# Mutational Design of an Antibody Fv against Ferrous Iron Transport Protein A

The target was ferrous iron transport protein A from Bacteroidota.

Target sequence: MNIRSVADLTPGESGIINGFMDDALSLKLLEMGCLPGQPIKFNFAAPFGDPICVSVAGYNLSLRLDEAITISIQ

Starting Fv, numbered sequentially along its heavy (H:) and light (L:) chains: VH: QVQLVQSGAEVKKPGASVKVSCKAFGYTFTDYVMHWVRQAPGQGLEWVGWIYPENGDTNYAQKFQGRVTMTRDTSISTAYMELSRLRSDDTAVYYCARLSAEDGPHMIWGQGTMVTVSS VL: DIQMTQSPSSVSASVGDRVTIACRASESISKRLNWYQQRPGKAPQLLIYAADNLQSGVPSRFSGSGSGTDFTLTINSLQPEDFATYYCQQLWYLPLTFGGGTKLEIK

Predicted starting complex, target first:
């Protein structure tokens, strides 16, 4: 099964959060309002390509790529 | 404040179709997925599917594939769920719902639309 | 799909009683579990989010606990307005699934 993650998004692309792959990170993201069934949009990356800026739950969030790969999208 | 207002109750005969509307207030309609959940009398909650209003993408529960169509009209911030070839076990309250992260992660529900399918 | 199993399916209790409702997930969902109260003719309303956090305005007689697969909702000193059906919901993975519900009836 090919599982897309937030790290697979390109600038301007949105995905729908499917679920999570890391327990500890999932709790941190829960506090920030990242929920399955919410859209997440890639805005831009930092000059070195990491971290990335995404929009979710009405605000912007900075994610490292190793965090972004743990968020499954549809 | 976020509010979801649904169309009124419907009485249908077996074999007909029903289209339920859900108008969104208090937020940017295209920023959030709209879920549809139903509840048969005396039964639990059953997920029907979702629509992403920004692009019209949908995802339906397997049980409803081929009978449900979800659409939206972004100009009036309204989502629709149409269920065809109705049968008596489709009798239920149909809810639209949106996920929220404000004041804890949860679903914000519409008031529900009773759909009754009877001969 | 993640299956959510609630027990008991119904319970009869008196005002002032302590009631405990269980919810089990078919796989670990961390603390991504909500409890809802549904009164007859109304949409479900949030009581507890993230397993153990009370929603604003919910009386302190309600509490939640658990992590992983086993979760509990407790109502201390049951009141007449608590007569309702209670549902758990997981927020770990789509589709967002609900427990079968627990109907609380007052004797």
């Amino acid at each position: 099964m090919n599982i897309r993650s937030v790290a697979d998004l390109t600038p301007g692309e949105s995905g729908i959060i499917n679920g999570f792959m890391d327990d500890a990170l999932s709790l941190k993201l829960l506090e920030m309002g990242c929920l399955p069934g919410q859209p997440i949009k890639f805005n831009f990356a930092a000059p070195f390509g990491d971290p990335i800026c995404v929009s979710v739950a009405g605000y912007n969030l900075s994610l490292r790529l190793d965090e972004a790969i743990t968020i499954s999208i549809q | 404040q976020v509010q979801l207002v649904q169309s009124g109750a419907e009485v249908k005969k077996p074999g007909a179709s029903v289209k339920v509307s859900c108008k969104a207030f208090g937020y940017t309609f295209t920023d959030y997925v709209m879920h549809w959940v139903r509840q048969a009398p005396g039964q639990g909650l059953e997920w029907v599917g979702w629509i992403y209003p920004e692009n019209g993408d949908t995802n339906y529960a397997q049980k409803f594939q081929g009978r449900v169509t979800m659409t939206r009209d972004t100009s009036i911030s309204t989502a629709y769920m149409e269920l065809s070839r109705l049968r008596s076990d489709d009798t239920a309250v149909y809810y639209c719902a949106r996920l929220s992260a404000e004041d804890g992660p949860h679903m914000i529900w519409g008031q529900g639309t009773m759909v009754t399918v009877s001969s | 799909d993640i299956q959510m199993t609630q027990s008991p399916s119904s319970v009869s209790a008196s005002v002032g009683d302590r009631v405990t409702i269980a919810c089990r997930a078919s796989e670990s969902i961390s603390k991504r579990l909500n409890w809802y109260q549904q009164r007859p003719g109304k949409a479900p309303q949030l009581l507890i989010y993230a397993a153990d956090n009370l929603q604003s305005g919910v009386p302190s007689r309600f509490s939640g606990s658990g992590s992983g697969t086993d979760f509990t909702l407790t109502i201390n000193s049951l009141q007449p307005e608590d007569f309702a059906t209670y549902y758990c919901q997981q927020l770990w993975y789509l589709p967002l699934t609900f427990g079968g519900g627990t109907k609380l009836e007052i004797k």

All structures and binding effects were computed rather than measured.

## 1. H:V33H + L:L94S

H:Val33 rested against Ile16 and Gly37 (target residues carry no prefix). L:Leu94 contacted Asn18, Pro36 and Gly37 and shared a backbone hydrogen bond with Asn18. Predicted binding was greatly weakened relative to the starting design, which remained the running best. The variant could not be placed reliably, but both mutations replaced hydrophobic side chains with polar ones near Gly37, and either may have spoiled the packing.

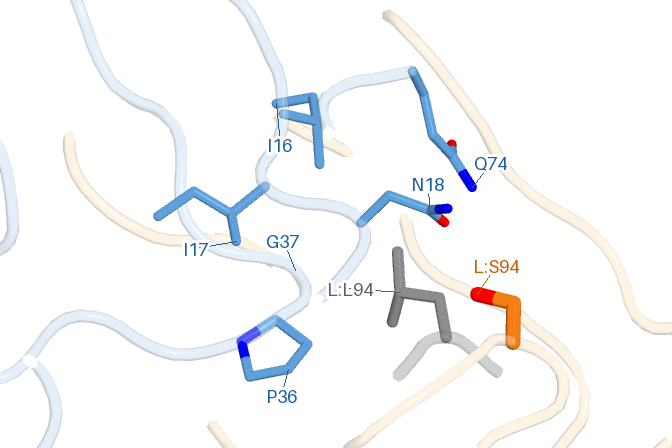
L:L94S, laid onto the earlier design's pose, is shown with the old side chain gray, the new one orange, and target residues including Asn18, Pro36 and Gly37 blue. Each close-up shows one of several predicted models, with close polar atoms joined by dashes; the text follows the consensus of the predictions, so the two can differ.

## 2. L:Y93F

L:Tyr93, in CDR-L3, lay against Asn18 and Gly19 and hydrogen-bonded to Asn18 and Ser72. Versus the running best, the L:Y93F variant was predicted to bind about equally well and was not retained. Phenylalanine preserved the packing without the hydrogen bonds, suggesting that the hydroxyl contributed little.

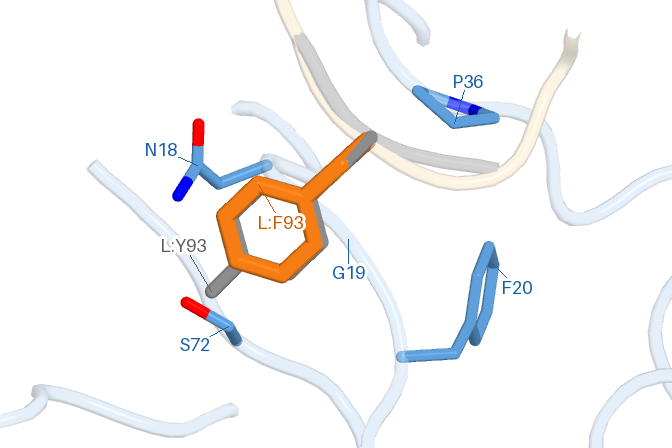
L:Y93F is shown beside Asn18, Gly19 and Ser72.

## 3. L:W92Y

The neighboring L:Trp92 covered Phe20 and the helix residues Asp23 and Ser26. Modelled binding after L:W92Y was on par with that of the running best, so tryptophan stayed. Tyrosine still touched Phe20 and added a backbone hydrogen bond to it and a hydrogen bond to Asp23, perhaps offsetting the smaller ring.

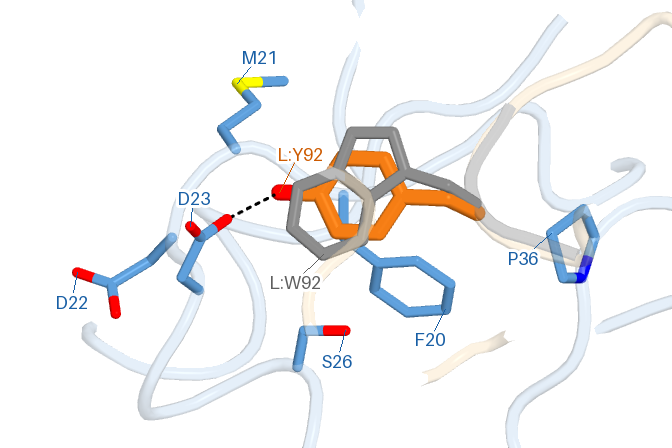
L:W92Y is shown with Phe20, Asp23 and Ser26.

## 4. H:Y52L + H:L99F

H:Tyr52, in CDR-H2, contacted Ile16 and Pro39, while H:Leu99, in CDR-H3, met Leu35, Gly37 and Gln38. The pair of mutations was estimated to diminish binding sharply and was discarded. No dependable structure emerged. Phenylalanine may have crowded the surface around Gly37, or leucine may have replaced the tyrosine ring poorly.

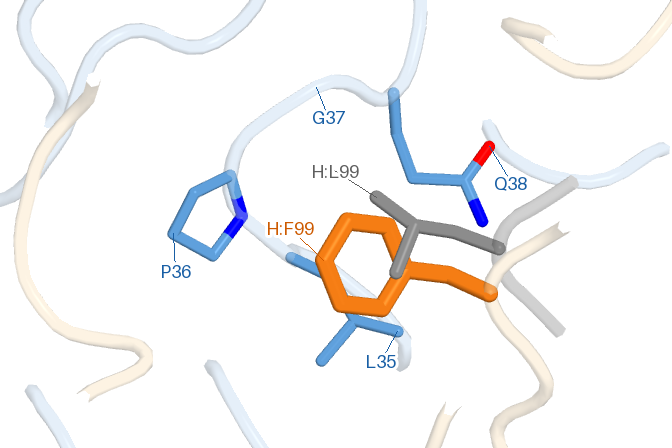
H:L99F is shown against Leu35, Pro36, Gly37 and Gln38.

## 5. H:V33L + H:P105V

H:Val33, in CDR-H1, touched Ile16 and Gly37, and H:Pro105, in CDR-H3, sat on Leu30 and Leu35. H:V33L + H:P105V was predicted to weaken binding greatly and was dropped. The binding geometry was uncertain. Both replacements were hydrophobic, so the cause may have been extra bulk at H:33 or the loss of proline's restraint on the loop.

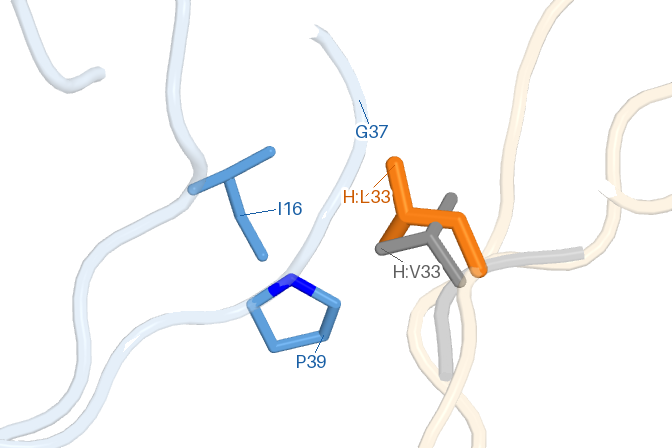
H:V33L is shown near Ile16, Gly37 and Pro39.

## 6. H:W50F + L:A50F

H:Trp50 leaned on Ile16 and Gln74, whereas L:Ala50, in CDR-L2, only grazed Leu30. With phenylalanine at both positions, computed binding was essentially unchanged, and neither mutation was kept. H:Phe50 retained only Ile16, while L:Phe50 reached Leu30 and Leu35 and H:Pro105 lost its contact with Leu30. Packing seemed to have been redistributed with no net gain.

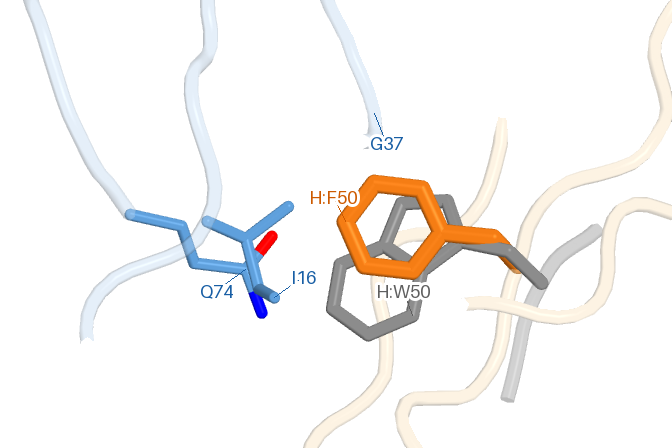
H:W50F is shown with Ile16, Gly37 and Gln74.

## 7. L:Y93N

This mutation removed the L:Tyr93 ring from Asn18 and Gly19, along with the hydroxyl that reached Ser72. The variant was expected to bind about as well as the running best and was set aside. Asparagine hydrogen-bonded to the Phe20 backbone, while Gln74 gained contact with L:Leu94 and lost its bond to H:Asn59. An aromatic ring appeared dispensable at L:93.

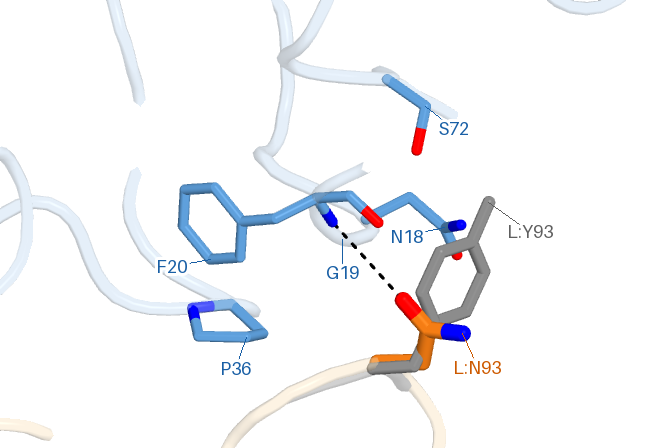
L:Y93N is shown alongside Asn18, Gly19 and Phe20.

## 8. H:L99N

H:Leu99 lay across Leu35, Gly37 and Gln38. Predicted binding after H:L99N was worse than that of the running best, so leucine remained. The complex could not be modelled with confidence. Because asparagine is polar but roughly leucine-sized, the result suggested that this site favored a hydrophobic side chain.

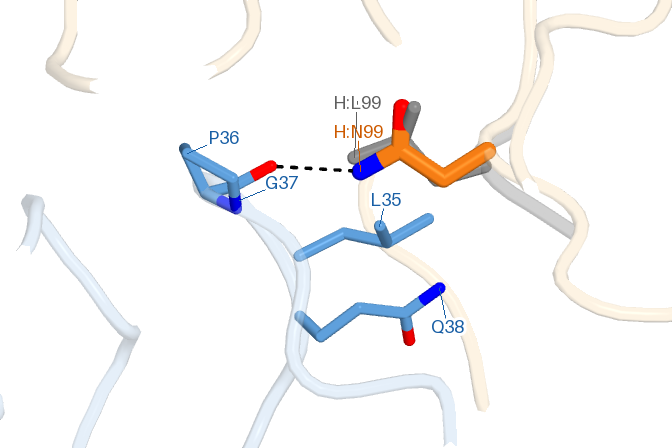
H:L99N is shown beside Leu35, Gly37 and Gln38.

## 9. L:W92I

L:Trp92, which spanned Phe20, Asp23 and Ser26, was replaced with isoleucine. The model estimated that L:W92I boosted binding, and this design became the running best. The ring's packing disappeared, but L:Ile92 formed a backbone hydrogen bond with Phe20. L:Tyr93 left Asn18 and Ser72 to bond with the Phe20 backbone, and L:Leu94 reached Gln74. The loop may have settled more favorably as a whole, since L:Tyr92 had made the same backbone bond without benefit.

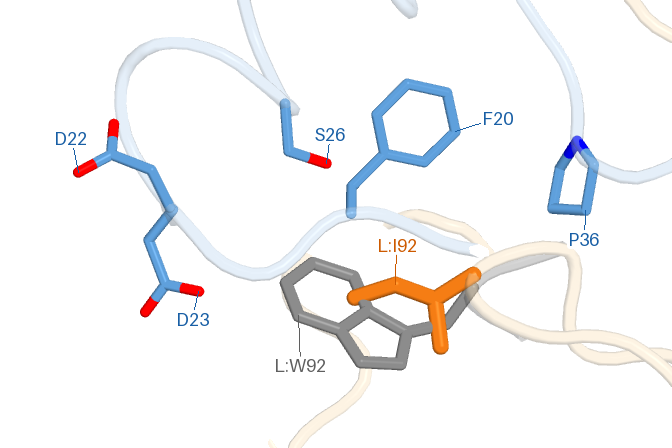
L:W92I is shown near Phe20, Asp23 and Ser26.

## 10. L:S30R + L:L94F

In the new running best, L:Ser30 merely brushed Leu27, while L:Leu94 was backbone-bonded to Asn18 and nestled among Asn18, Pro36, Gly37 and Gln74. L:S30R + L:L94F was predicted to weaken binding severely and was rejected. No reliable pose was obtained. Phenylalanine may have been too bulky for the leucine site, although the arginine could also have been responsible.

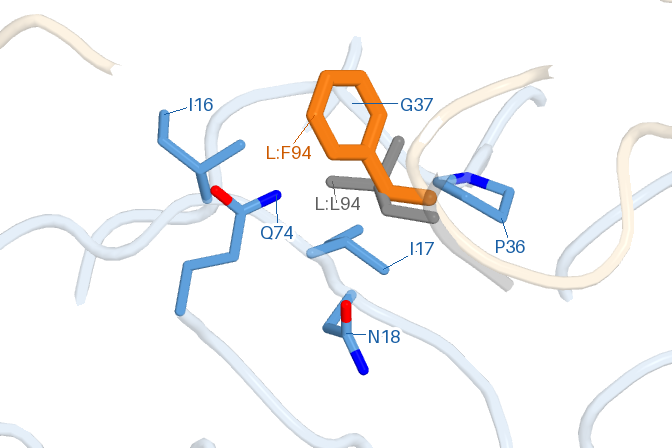
L:L94F is shown among Asn18, Pro36, Gly37 and Gln74.

## 11. L:R32L + L:Y93F

L:Arg32, in CDR-L1, contacted Phe20 and Leu30 and hydrogen-bonded to Ser26 and to the backbones of Ser26 and Cys34. L:Tyr93 touched Gly19 and Phe20 and bonded to the latter's backbone. Computed binding improved relative to the running best, and both mutations were carried forward.

L:Leu32 fitted against Phe20, Ser26, Leu27 and Leu30, and L:Phe93 lay along Asn18 through Met21. L:Ser30 gained a hydrogen bond to Ser26, while H:Asn59 lost one to Gln74. Leucine plausibly suited this largely hydrophobic patch by avoiding the cost of burying a charge. The earlier neutrality of L:Y93F supported that reading, although L:R32L was never tested alone.

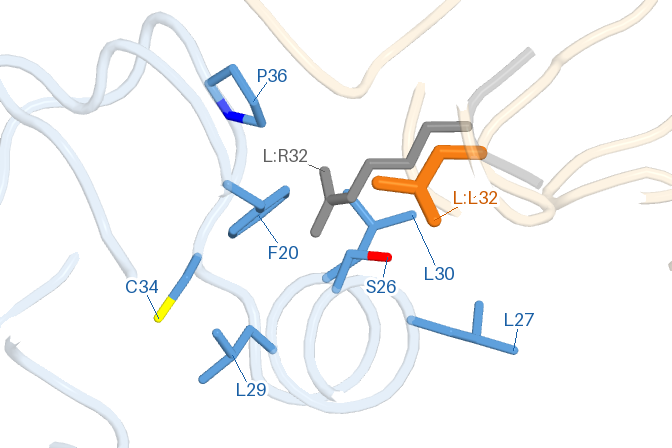
L:R32L is shown against Phe20, Ser26, Leu27 and Leu30.

## 12. H:Y52D

The ring of H:Tyr52 rested on Ile16 and Pro39. Versus the running best, the H:Y52D variant was predicted to be the weaker binder and was not pursued. Aspartate scarcely reached either residue, and H:Leu99 withdrew from Gly37 and Gln38. New contacts elsewhere, including H:Ala101 with Leu35, apparently could not compensate for placing a short, charged side chain over a nonpolar patch.

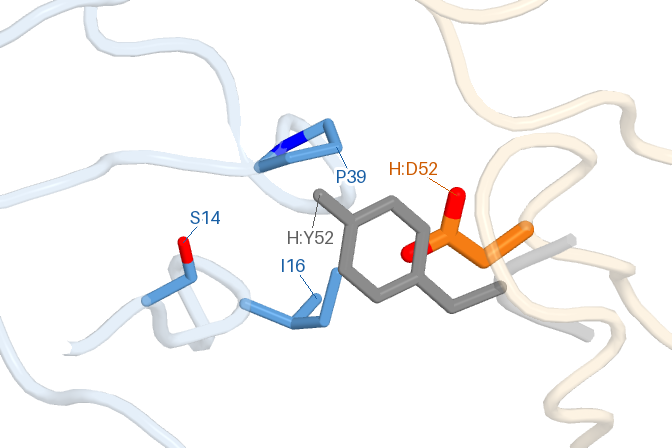
H:Y52D is shown with Ser14, Ile16 and Pro39.

## 13. L:I92W

L:Ile92 now touched Phe20 as well as bonding to its backbone, and this mutation restored the original tryptophan. Modelled binding after L:I92W was better than that of the running best, and the reversion was adopted. Tryptophan kept the backbone bond, which it had lacked at the start, while covering Phe20, Asp23 and Ser26. Hydrogen bonds to Asp23 and Gln74 also changed partners. The reversal of design 9 suggested that the preferred residue at L:92 depended on the intervening mutations at L:32 and L:93.

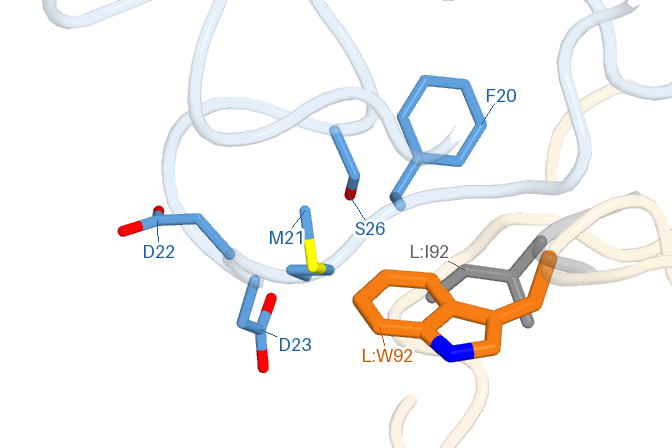
L:I92W is shown beside Phe20, Asp23 and Ser26.

## 14. L:L94R

L:Leu94 contacted Asn18, Pro36 and Gly37 and paired with the Asn18 backbone. L:L94R was estimated to diminish binding greatly and was discarded. Arginine preserved the backbone bond and added another hydrogen bond to Asn18, but no longer touched Pro36 or Gly37. This single mutation implied that nonpolar packing on those residues mattered far more than an extra polar contact.

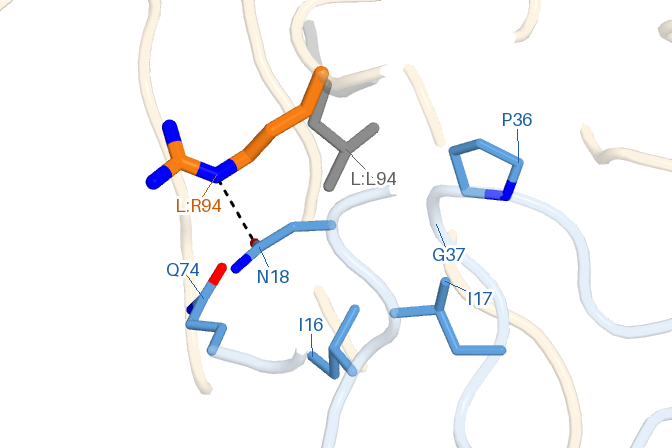
L:L94R is shown near Asn18, Pro36 and Gly37.

## 15. H:H106N + L:F93R

H:His106, in CDR-H3, made only glancing contact with Leu35, and L:Phe93 lay on Asn18, Gly19 and Ser72. H:H106N + L:F93R was predicted to strengthen binding and became the running best. H:Asn106 remained peripheral and L:Arg93 touched only Asn18, so their own contacts did not explain the gain. New packing of L:Leu91 on Leu35 and L:Leu94 on Gln74 may have contributed, but neither mutation could be credited separately.

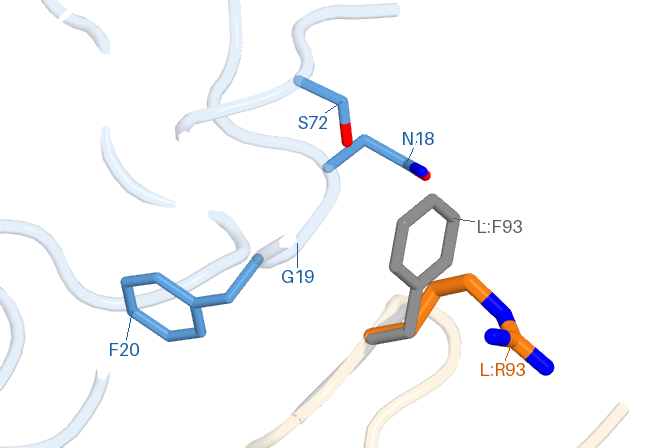
L:F93R is shown with Asn18, Gly19, Phe20 and Ser72.

## 16. H:L99P + L:L94V

H:Leu99 met Leu35, Gly37 and Gln38, and L:Leu94 met Asn18, Pro36, Gly37 and Gln74. With both replaced, predicted binding was greatly weakened relative to the running best, and the leucines were retained. H:Pro99 reached only Gln38, and L:Val94 only Asn18, with its backbone bond intact. The shorter side chains probably packed too poorly on Leu35 through Gly37, though their individual effects were not separated.

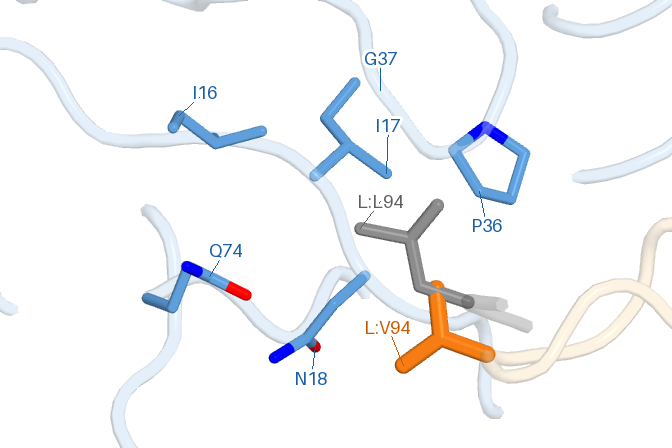
L:L94V is shown among Asn18, Pro36, Gly37 and Gln74.

## 17. H:N106Y + L:W92Y

H:Asn106 skimmed Leu35, while L:Trp92 covered Phe20, Asp23 and Ser26. Versus the running best, the double tyrosine variant was expected to be the weaker binder and was not kept. H:Tyr106 found no stable contact. L:Tyr92 held the Phe20 backbone bond and hydrogen-bonded to Asp23 but lost Ser26, and L:Leu91 left Leu35. Because L:W92Y had been neutral earlier, the decline may have reflected H:N106Y or the altered surroundings of L:92.

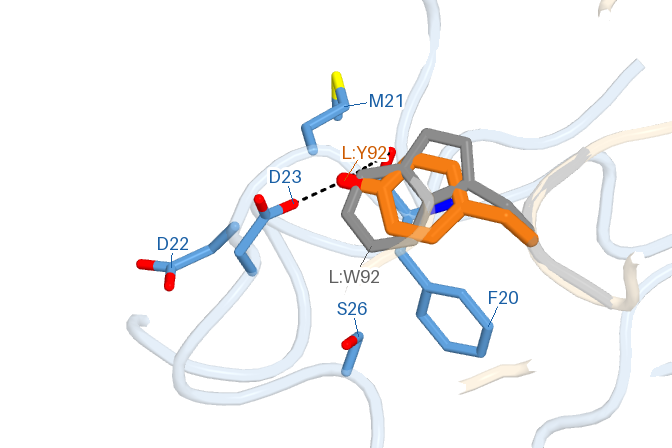
L:W92Y is shown alongside Phe20, Asp23 and Ser26.

## What the predictions favored

Design 15 was the best overall and was predicted to bind far better than the starting Fv, from which it differed by H:H106N + L:R32L + L:Y93R.

Final sequence: VH: QVQLVQSGAEVKKPGASVKVSCKAFGYTFTDYVMHWVRQAPGQGLEWVGWIYPENGDTNYAQKFQGRVTMTRDTSISTAYMELSRLRSDDTAVYYCARLSAEDGPNMIWGQGTMVTVSS VL: DIQMTQSPSSVSASVGDRVTIACRASESISKLLNWYQQRPGKAPQLLIYAADNLQSGVPSRFSGSGSGTDFTLTINSLQPEDFATYYCQQLWRLPLTFGGGTKLEIK

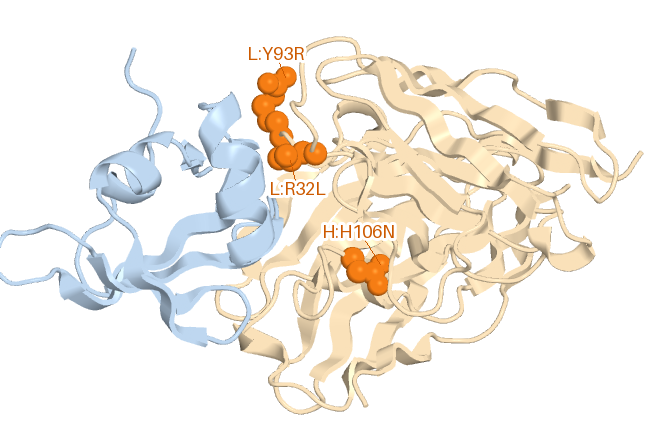
The final complex is shown with the target pale blue, the binder pale orange, and side chains that differ from the start as orange spheres.

The predictions favored closely fitted hydrophobic side chains over Leu35 to Gln38, particularly leucine at L:94 and H:99. Every design that replaced either fared worse, although only L:L94R and H:L99N isolated the effect. H:Val33, H:Trp50 and H:Tyr52 covered Ile16, L:Leu96 met Pro36, and H:Pro105 and L:Leu91 shared Leu30 and Leu35.

At Phe20 and the adjacent helix, the preferred combination was leucine at L:32 with tryptophan at L:92, while L:Ser30 hydrogen-bonded to Asp23 and Ser26. Backbone bonds from L:92 to Phe20 and from L:94 to Asn18 held CDR-L3 along the target, and L:93 between them tolerated aromatic, polar and charged residues.

The predictions argued against shrinking, enlarging or adding polarity to the leucines at L:94 and H:99, and against a short acidic residue at H:52. Mutations at H:33 and H:105 also warranted caution, though they were tested only in pairs. In general, side-chain hydrogen bonds appeared easier to give up than well-fitted nonpolar packing.